The target is a bacterial phage-related protein, possibly a single domain of it. Its binding site is a mostly helical surface bordered by strand and loop residues.

Target sequence: MLHTLYFYKDKNGNEPVLDYMRGLASKKSKDSRIKLNKLNDYIELLSQHGTRAGEPYIKHLEDEIWELRPLRDRILFVAWLDGSFILLHHFVKKTQKTPRREIEKAKRELRDLKERGLSDEK

Starting nanobody sequence: QWQLVESGGGLVQAGGSLRLSCTASGFTVSFNNMGWYRQTAGNEREWVAFIYRWGVEVYADSVKGRFTISRDNAKNTVYLQMNSLKPEDTAVYYCATYTNPEDKNYSWGQGTPVTVSS

Every structure and outcome here reflects a computed view of the interface, not a laboratory measurement. Numbering runs sequentially along each chain, without an antibody scheme.

At the start, the binder's CDR2 loop laid Y52 against target L36 and N40, W54 against target L5, F7 and I43, and V56 against target M21 and R22. Its CDR3 loop reached target D41, E44, L45 and Q48.

## Round 1: position 99

Given T to R at position 99, the variant was expected to surpass the starting design in binding. In CDR3, T99 had grazed target Q48, whereas arginine brushed N40 and D41, bringing positive charge near an acid.

Binder N100 now packed against target N37, and binder E102 gained packing and a salt bridge with target R33 while leaving L45. Target E44 lost its hydrogen bond with binder N33 and its packing with binder P101. The benefit may have come from this wider rearrangement, and R99 was carried forward.

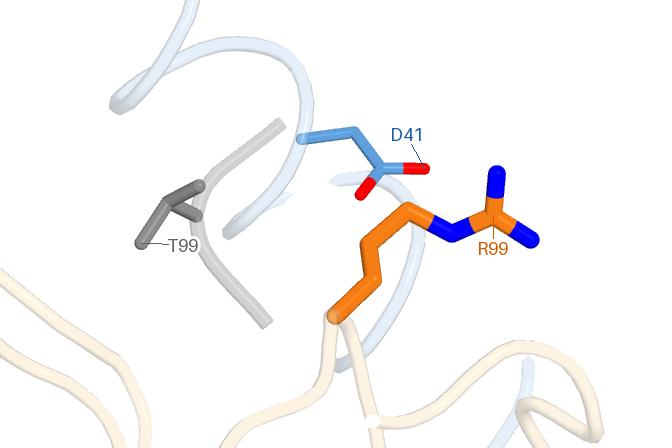
T to R at position 99 near target D41, with the old binder laid onto the new pose (old side chain gray, new orange, target blue). Throughout, dashed lines are the polar contacts of just the one model drawn; some don't hold up in repeat predictions, and the text doesn't count them.

## Round 2: positions 33 and 100

Predicted binding after N to L at position 33 and N to D at position 100 was far weaker than for the best design so far. Binder N33, in CDR1, had lightly touched target N40, and binder N100 had rested on target N37. The variant could not be placed reliably, and this round alone could not separate the mutations. Both were dropped.

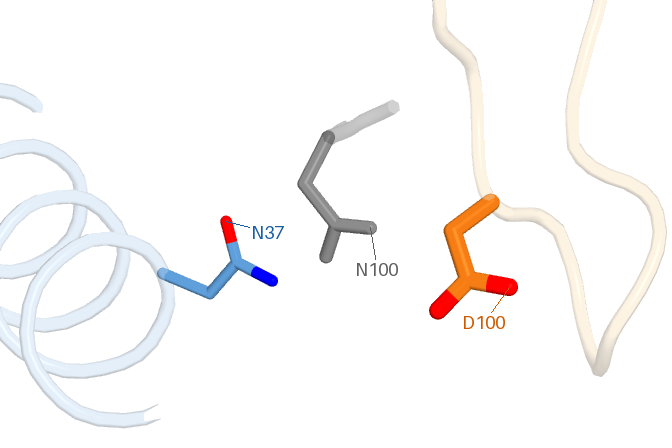
N to D at position 100 near target N37, with the variant laid onto the earlier pose.

## Round 3: position 53

The variant with R to H at position 53 was modelled as binding much less tightly. In CDR2, R53 had formed a salt bridge with target E44 and a hydrogen bond to target S47. No dependable pose emerged with histidine, which is shorter and mostly neutral, and so probably could not replace those interactions. R53 stayed.

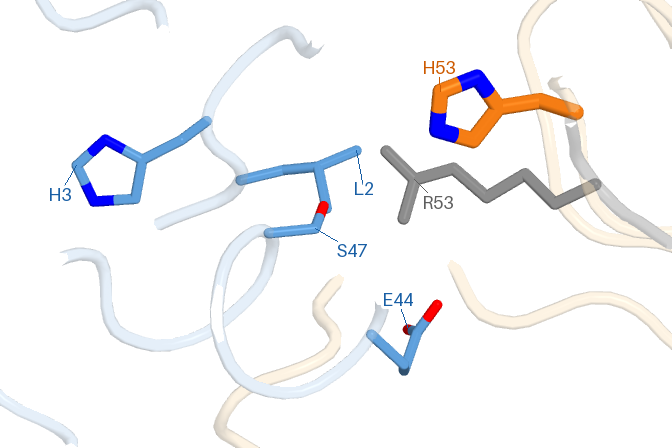
R to H at position 53, with target L2, H3, E44 and S47.

## Round 4: positions 31 and 106

By prediction, F to L at position 31 with Y to P at position 106 left the binder holding the target more tightly. Neither original residue had made steady contact. Afterwards, L31 in CDR1 just reached target L2, while P106 in CDR3 still had no steady partner. These contacts did not explain the gain or single out either mutation. Both were kept.

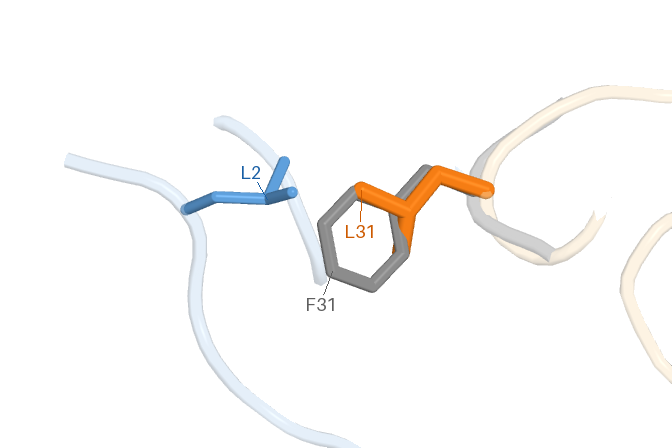
F to L at position 31, beside target L2.

## Round 5: position 58

V to A at position 58, compared with the best design so far, was predicted to reduce affinity. This CDR2 valine had skimmed target A25, R33 and L36, contacts that alanine did not sustain. Packing also lapsed between binder W47 and target R33, and between binder W54 and target E44. Valine's bulk may have helped seat the binder, and it was retained.

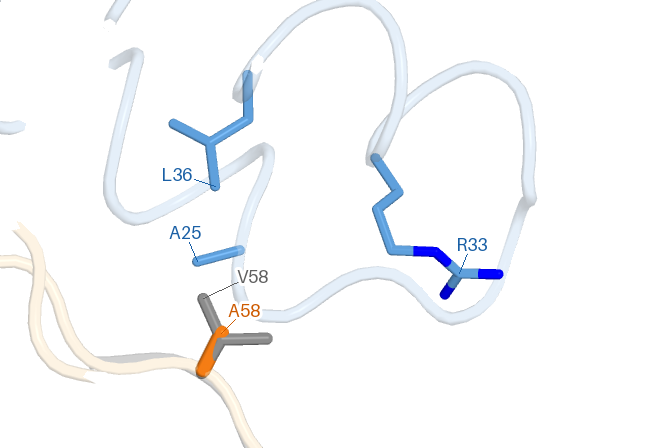
V to A at position 58, with target A25, R33 and L36.

## Round 6: position 54

Given W to S at position 54, the variant was expected to fall far short of the best design so far. Binder W54 had packed against target L5, F7, I43 and E44 and hydrogen-bonded to N40. Serine yielded no trustworthy placement, plausibly because so small a side chain could not cover this largely hydrophobic patch. The mutation was discarded.

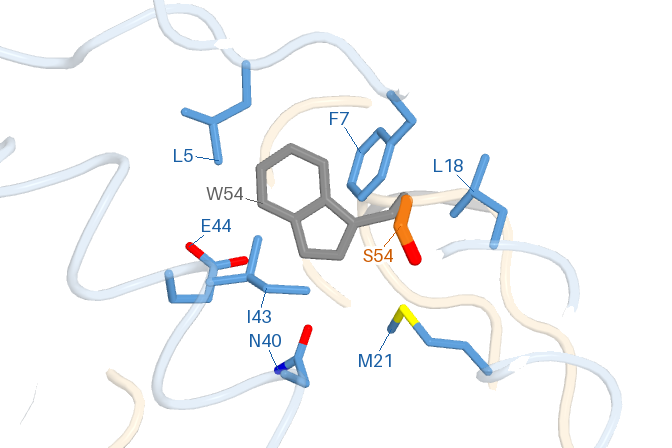
W to S at position 54, laid onto the earlier pose, with target residues including L5, F7, N40 and I43.

## Round 7: positions 52 and 100

Computed binding after Y to R at position 52 and N to D at position 100 was much weaker. Binder Y52 had lain against target L36 and N40 and hydrogen-bonded to target N37, which binder N100 also contacted. The new pose was uncertain. Charges may have suited this neutral patch poorly, but neither mutation was tested alone, and neither was kept.

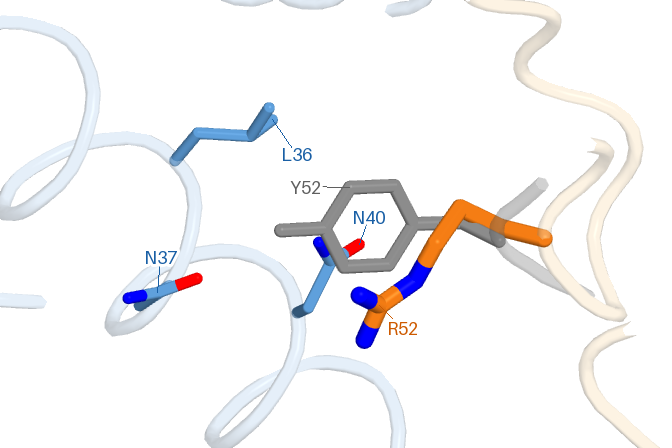
Y to R at position 52, with target L36, N37 and N40.

## Round 8: position 101

The variant with P to D at position 101 was predicted to bind far less tightly. Binder P101 had only grazed target R33 and N37, yet replacing it left no reliable pose. Proline restricts the backbone, so it may have shaped CDR3 for the residues on either side. It stayed.

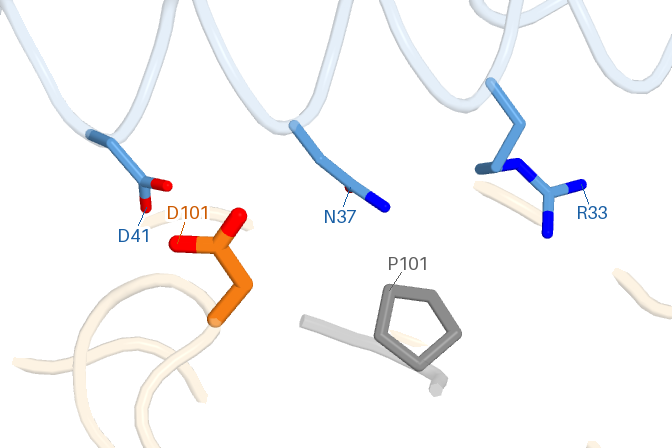
P to D at position 101, laid onto the earlier pose, with target R33, N37 and D41.

## Round 9: position 100

As modelled, N to S at position 100 left the binder with a much weaker hold. Where binder N100 had packed against target N37, serine only brushed it, and binder W54 lost its packing with target E44. Serine was probably too short to preserve the fit, and was not kept.

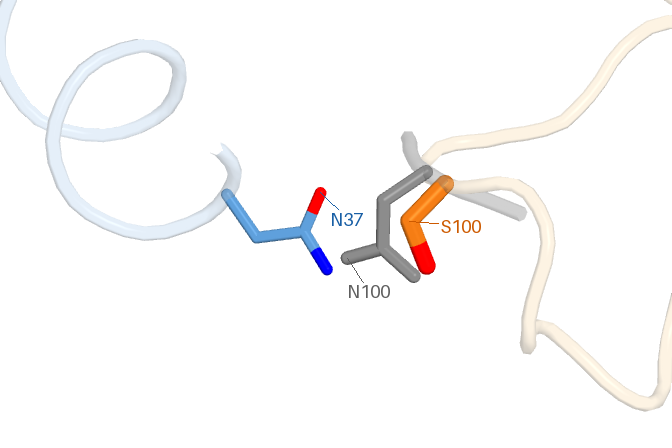
N to S at position 100, beside target N37.

## Round 10: position 102

E to W at position 102 was predicted to reduce affinity sharply against the best design so far. Binder E102 had packed and formed a salt bridge with target R33, and hydrogen-bonded to target N37. Tryptophan found no steady partner. Binder V58 gained packing against target A25, but binder W47 lost its packing against target R33. Removing the charge pair likely mattered, and glutamate stayed.

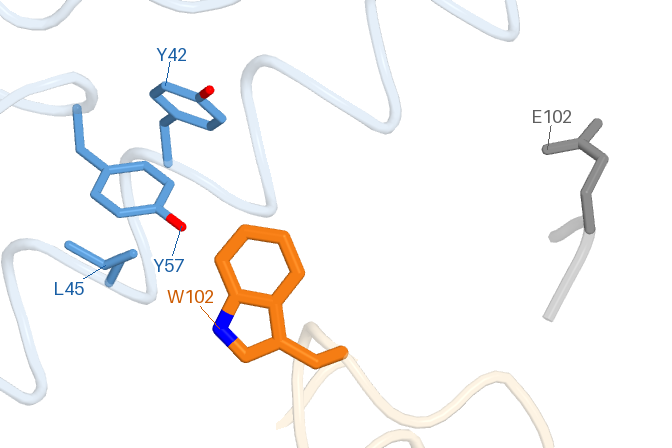
E to W at position 102, with the old binder laid onto the new pose and target Y42, L45 and Y57 drawn.

## Round 11: position 54

Given W to Y at position 54, expected binding fell well below that of the best design so far. Tyrosine still packed against target L5, F7 and I43, and binder V58 gained packing against target A25. However, the hydrogen bond to target N40 and the packing with E44 disappeared. An aromatic ring alone seemed insufficient without tryptophan's size and ring NH, so W54 remained.

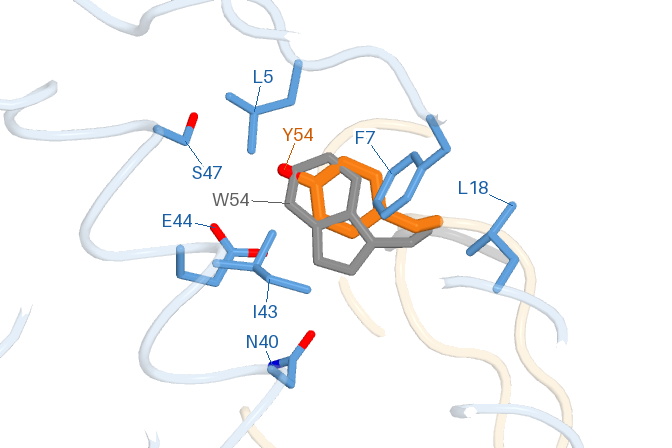
W to Y at position 54, with target residues including L5, F7, N40, I43 and E44.

## Round 12: position 33

Predicted binding after N to L at position 33, this time alone, was far weaker. Binder N33 had lightly touched target N40 and E44, and the leucine variant could not be positioned with confidence. A nonpolar side chain may have fitted badly beside those polar residues. It was dropped.

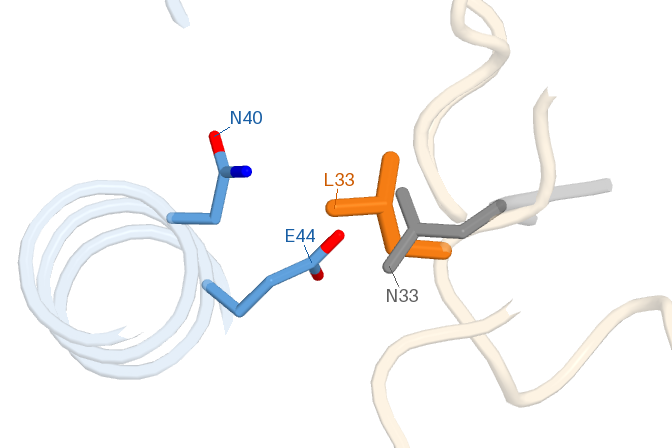
N to L at position 33, with target N40 and E44.

## Round 13: position 58

The variant with V to K at position 58 was computed to bind much less tightly. Valine had sat lightly against target A25, R33 and L36, while lysine gave no credible pose. Its length, or its positive charge near target R33, may have interfered. Together with the alanine result, this suggested a preference for modest nonpolar bulk. V58 stayed.

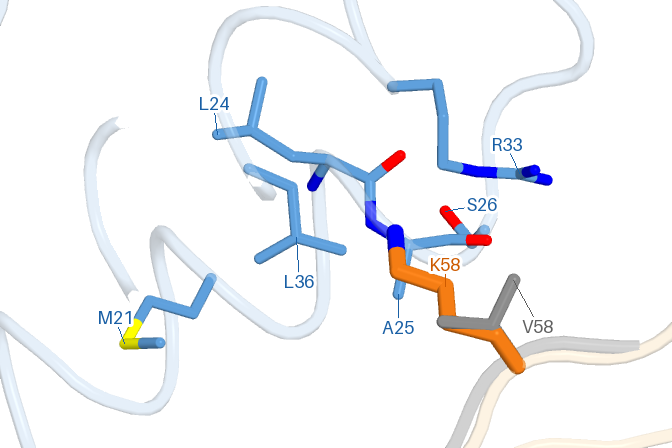
V to K at position 58, laid onto the earlier pose, with target residues including A25, R33 and L36.

## Round 14: position 33

By prediction, N to T at position 33 left the binder attached far more weakly. Threonine grazed target N40 and E44 as asparagine had. Elsewhere, binder N100 lost its packing with target N37, and binder E102 lost its packing and salt bridge with target R33. Position 33 thus seemed to influence how CDR3 sat. Threonine was discarded.

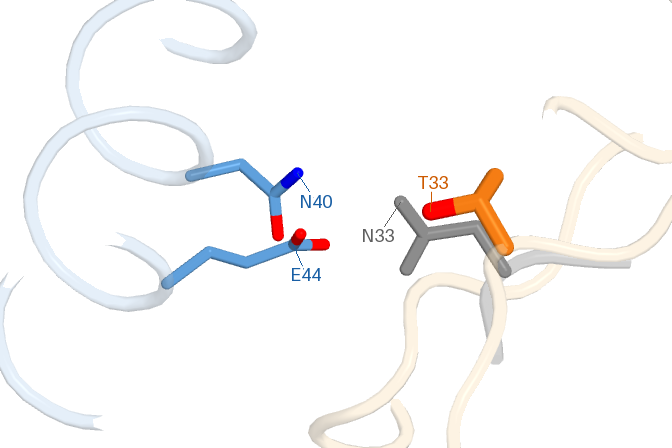
N to T at position 33, with target N40 and E44.

## Round 15: positions 33 and 59

N to H at position 33 with Y to P at position 59 was predicted to reduce affinity relative to the best design so far. Histidine gained a hydrogen bond to target E44, while the proline in CDR2 lost tyrosine's light touch on target R33. The same CDR3 contacts vanished as with threonine, hinting at position 33 without isolating it. Neither mutation was kept.

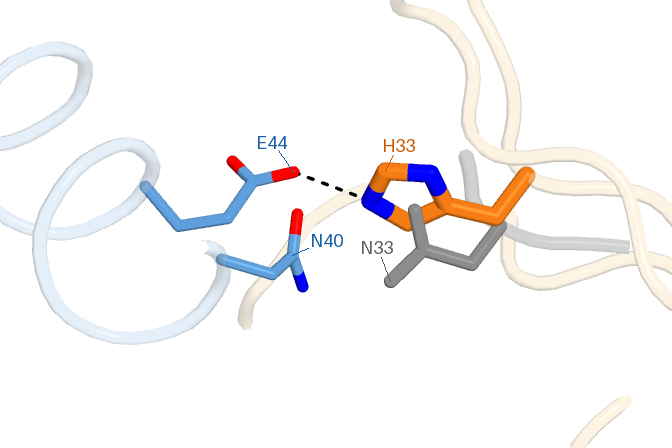
N to H at position 33, with target N40 and E44.

## Round 16: positions 33 and 53

Given N to D at position 33 and R to E at position 53, the variant was expected to bind far more weakly. Binder N33 had brushed target N40 and E44, and binder R53 had engaged target E44 and S47. No reliable pose remained. Either new acid could have repelled target E44, and both were dropped.

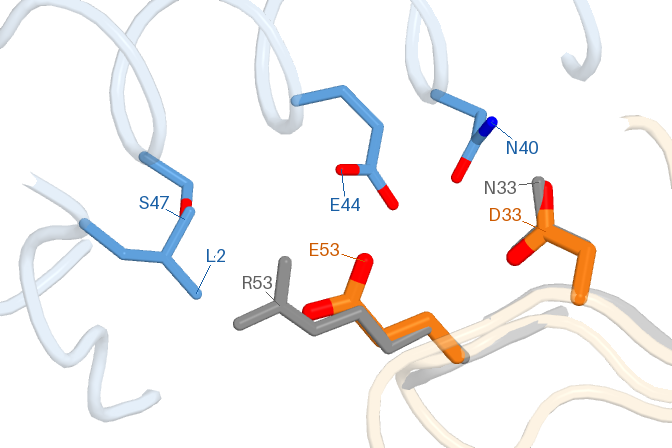
N to D at position 33 and R to E at position 53, laid onto the earlier pose, with target L2, N40, E44 and S47.

## Round 17: position 98

Predicted binding after Y to A at position 98 was stronger. Neither side chain at this CDR3 position steadily contacted the target, but binder V58 now packed against target A25 and R33. Removing the ring may have let the binder settle differently. A98 was kept.

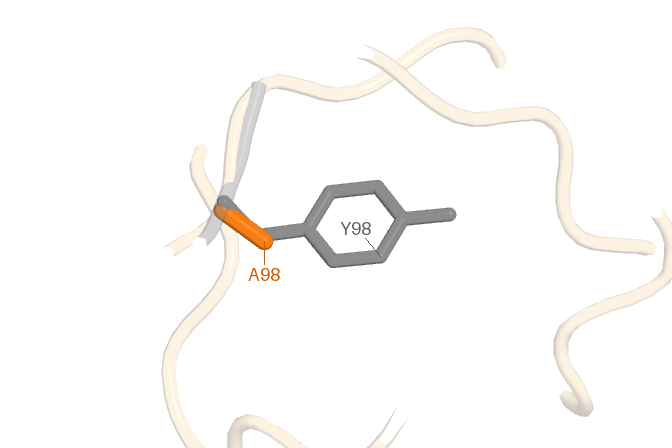
Y to A at position 98, with no target residue close enough to draw.

## The resulting design

The best design overall combined R99, L31, P106 and A98, and was predicted to bind far better than the start.

Final sequence: QWQLVESGGGLVQAGGSLRLSCTASGFTVSLNNMGWYRQTAGNEREWVAFIYRWGVEVYADSVKGRFTISRDNAKNTVYLQMNSLKPEDTAVYYCATARNPEDKNPSWGQGTPVTVSS

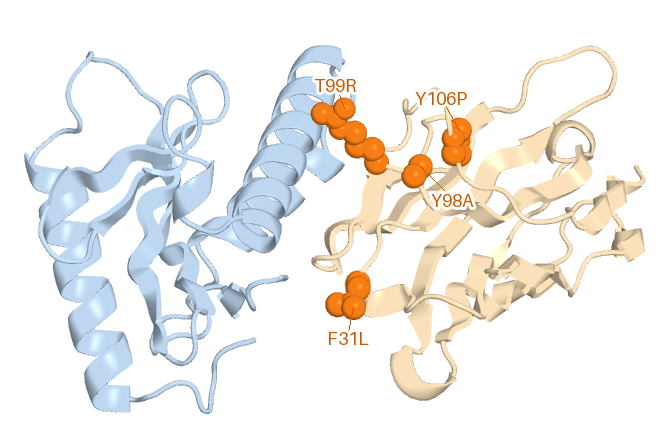
The final complex, with the target pale blue, the binder pale orange and side chains differing from the start as orange spheres.

The predictions favored an interface carried by CDR2 and CDR3. In CDR2, this meant tryptophan at 54 covering target L5, F7 and I43 and hydrogen-bonding to N40, tyrosine at 52 meeting target L36, N37 and N40, and arginine at 53 pairing with target E44. Compact nonpolar valines at 56 and 58 lay against target M21, R22, A25, R33 and L36. In CDR3, R99 ended in a salt bridge with target D41, N100 packed against target N37, and E102 paired with target R33, which framework W47 also contacted.

The predictions also favored keeping binder N33 and P101 despite their light contacts. They argued against shrinking binder positions 54, 58 or 100, placing lysine at 58, or removing the complementary charges at 53 and 102.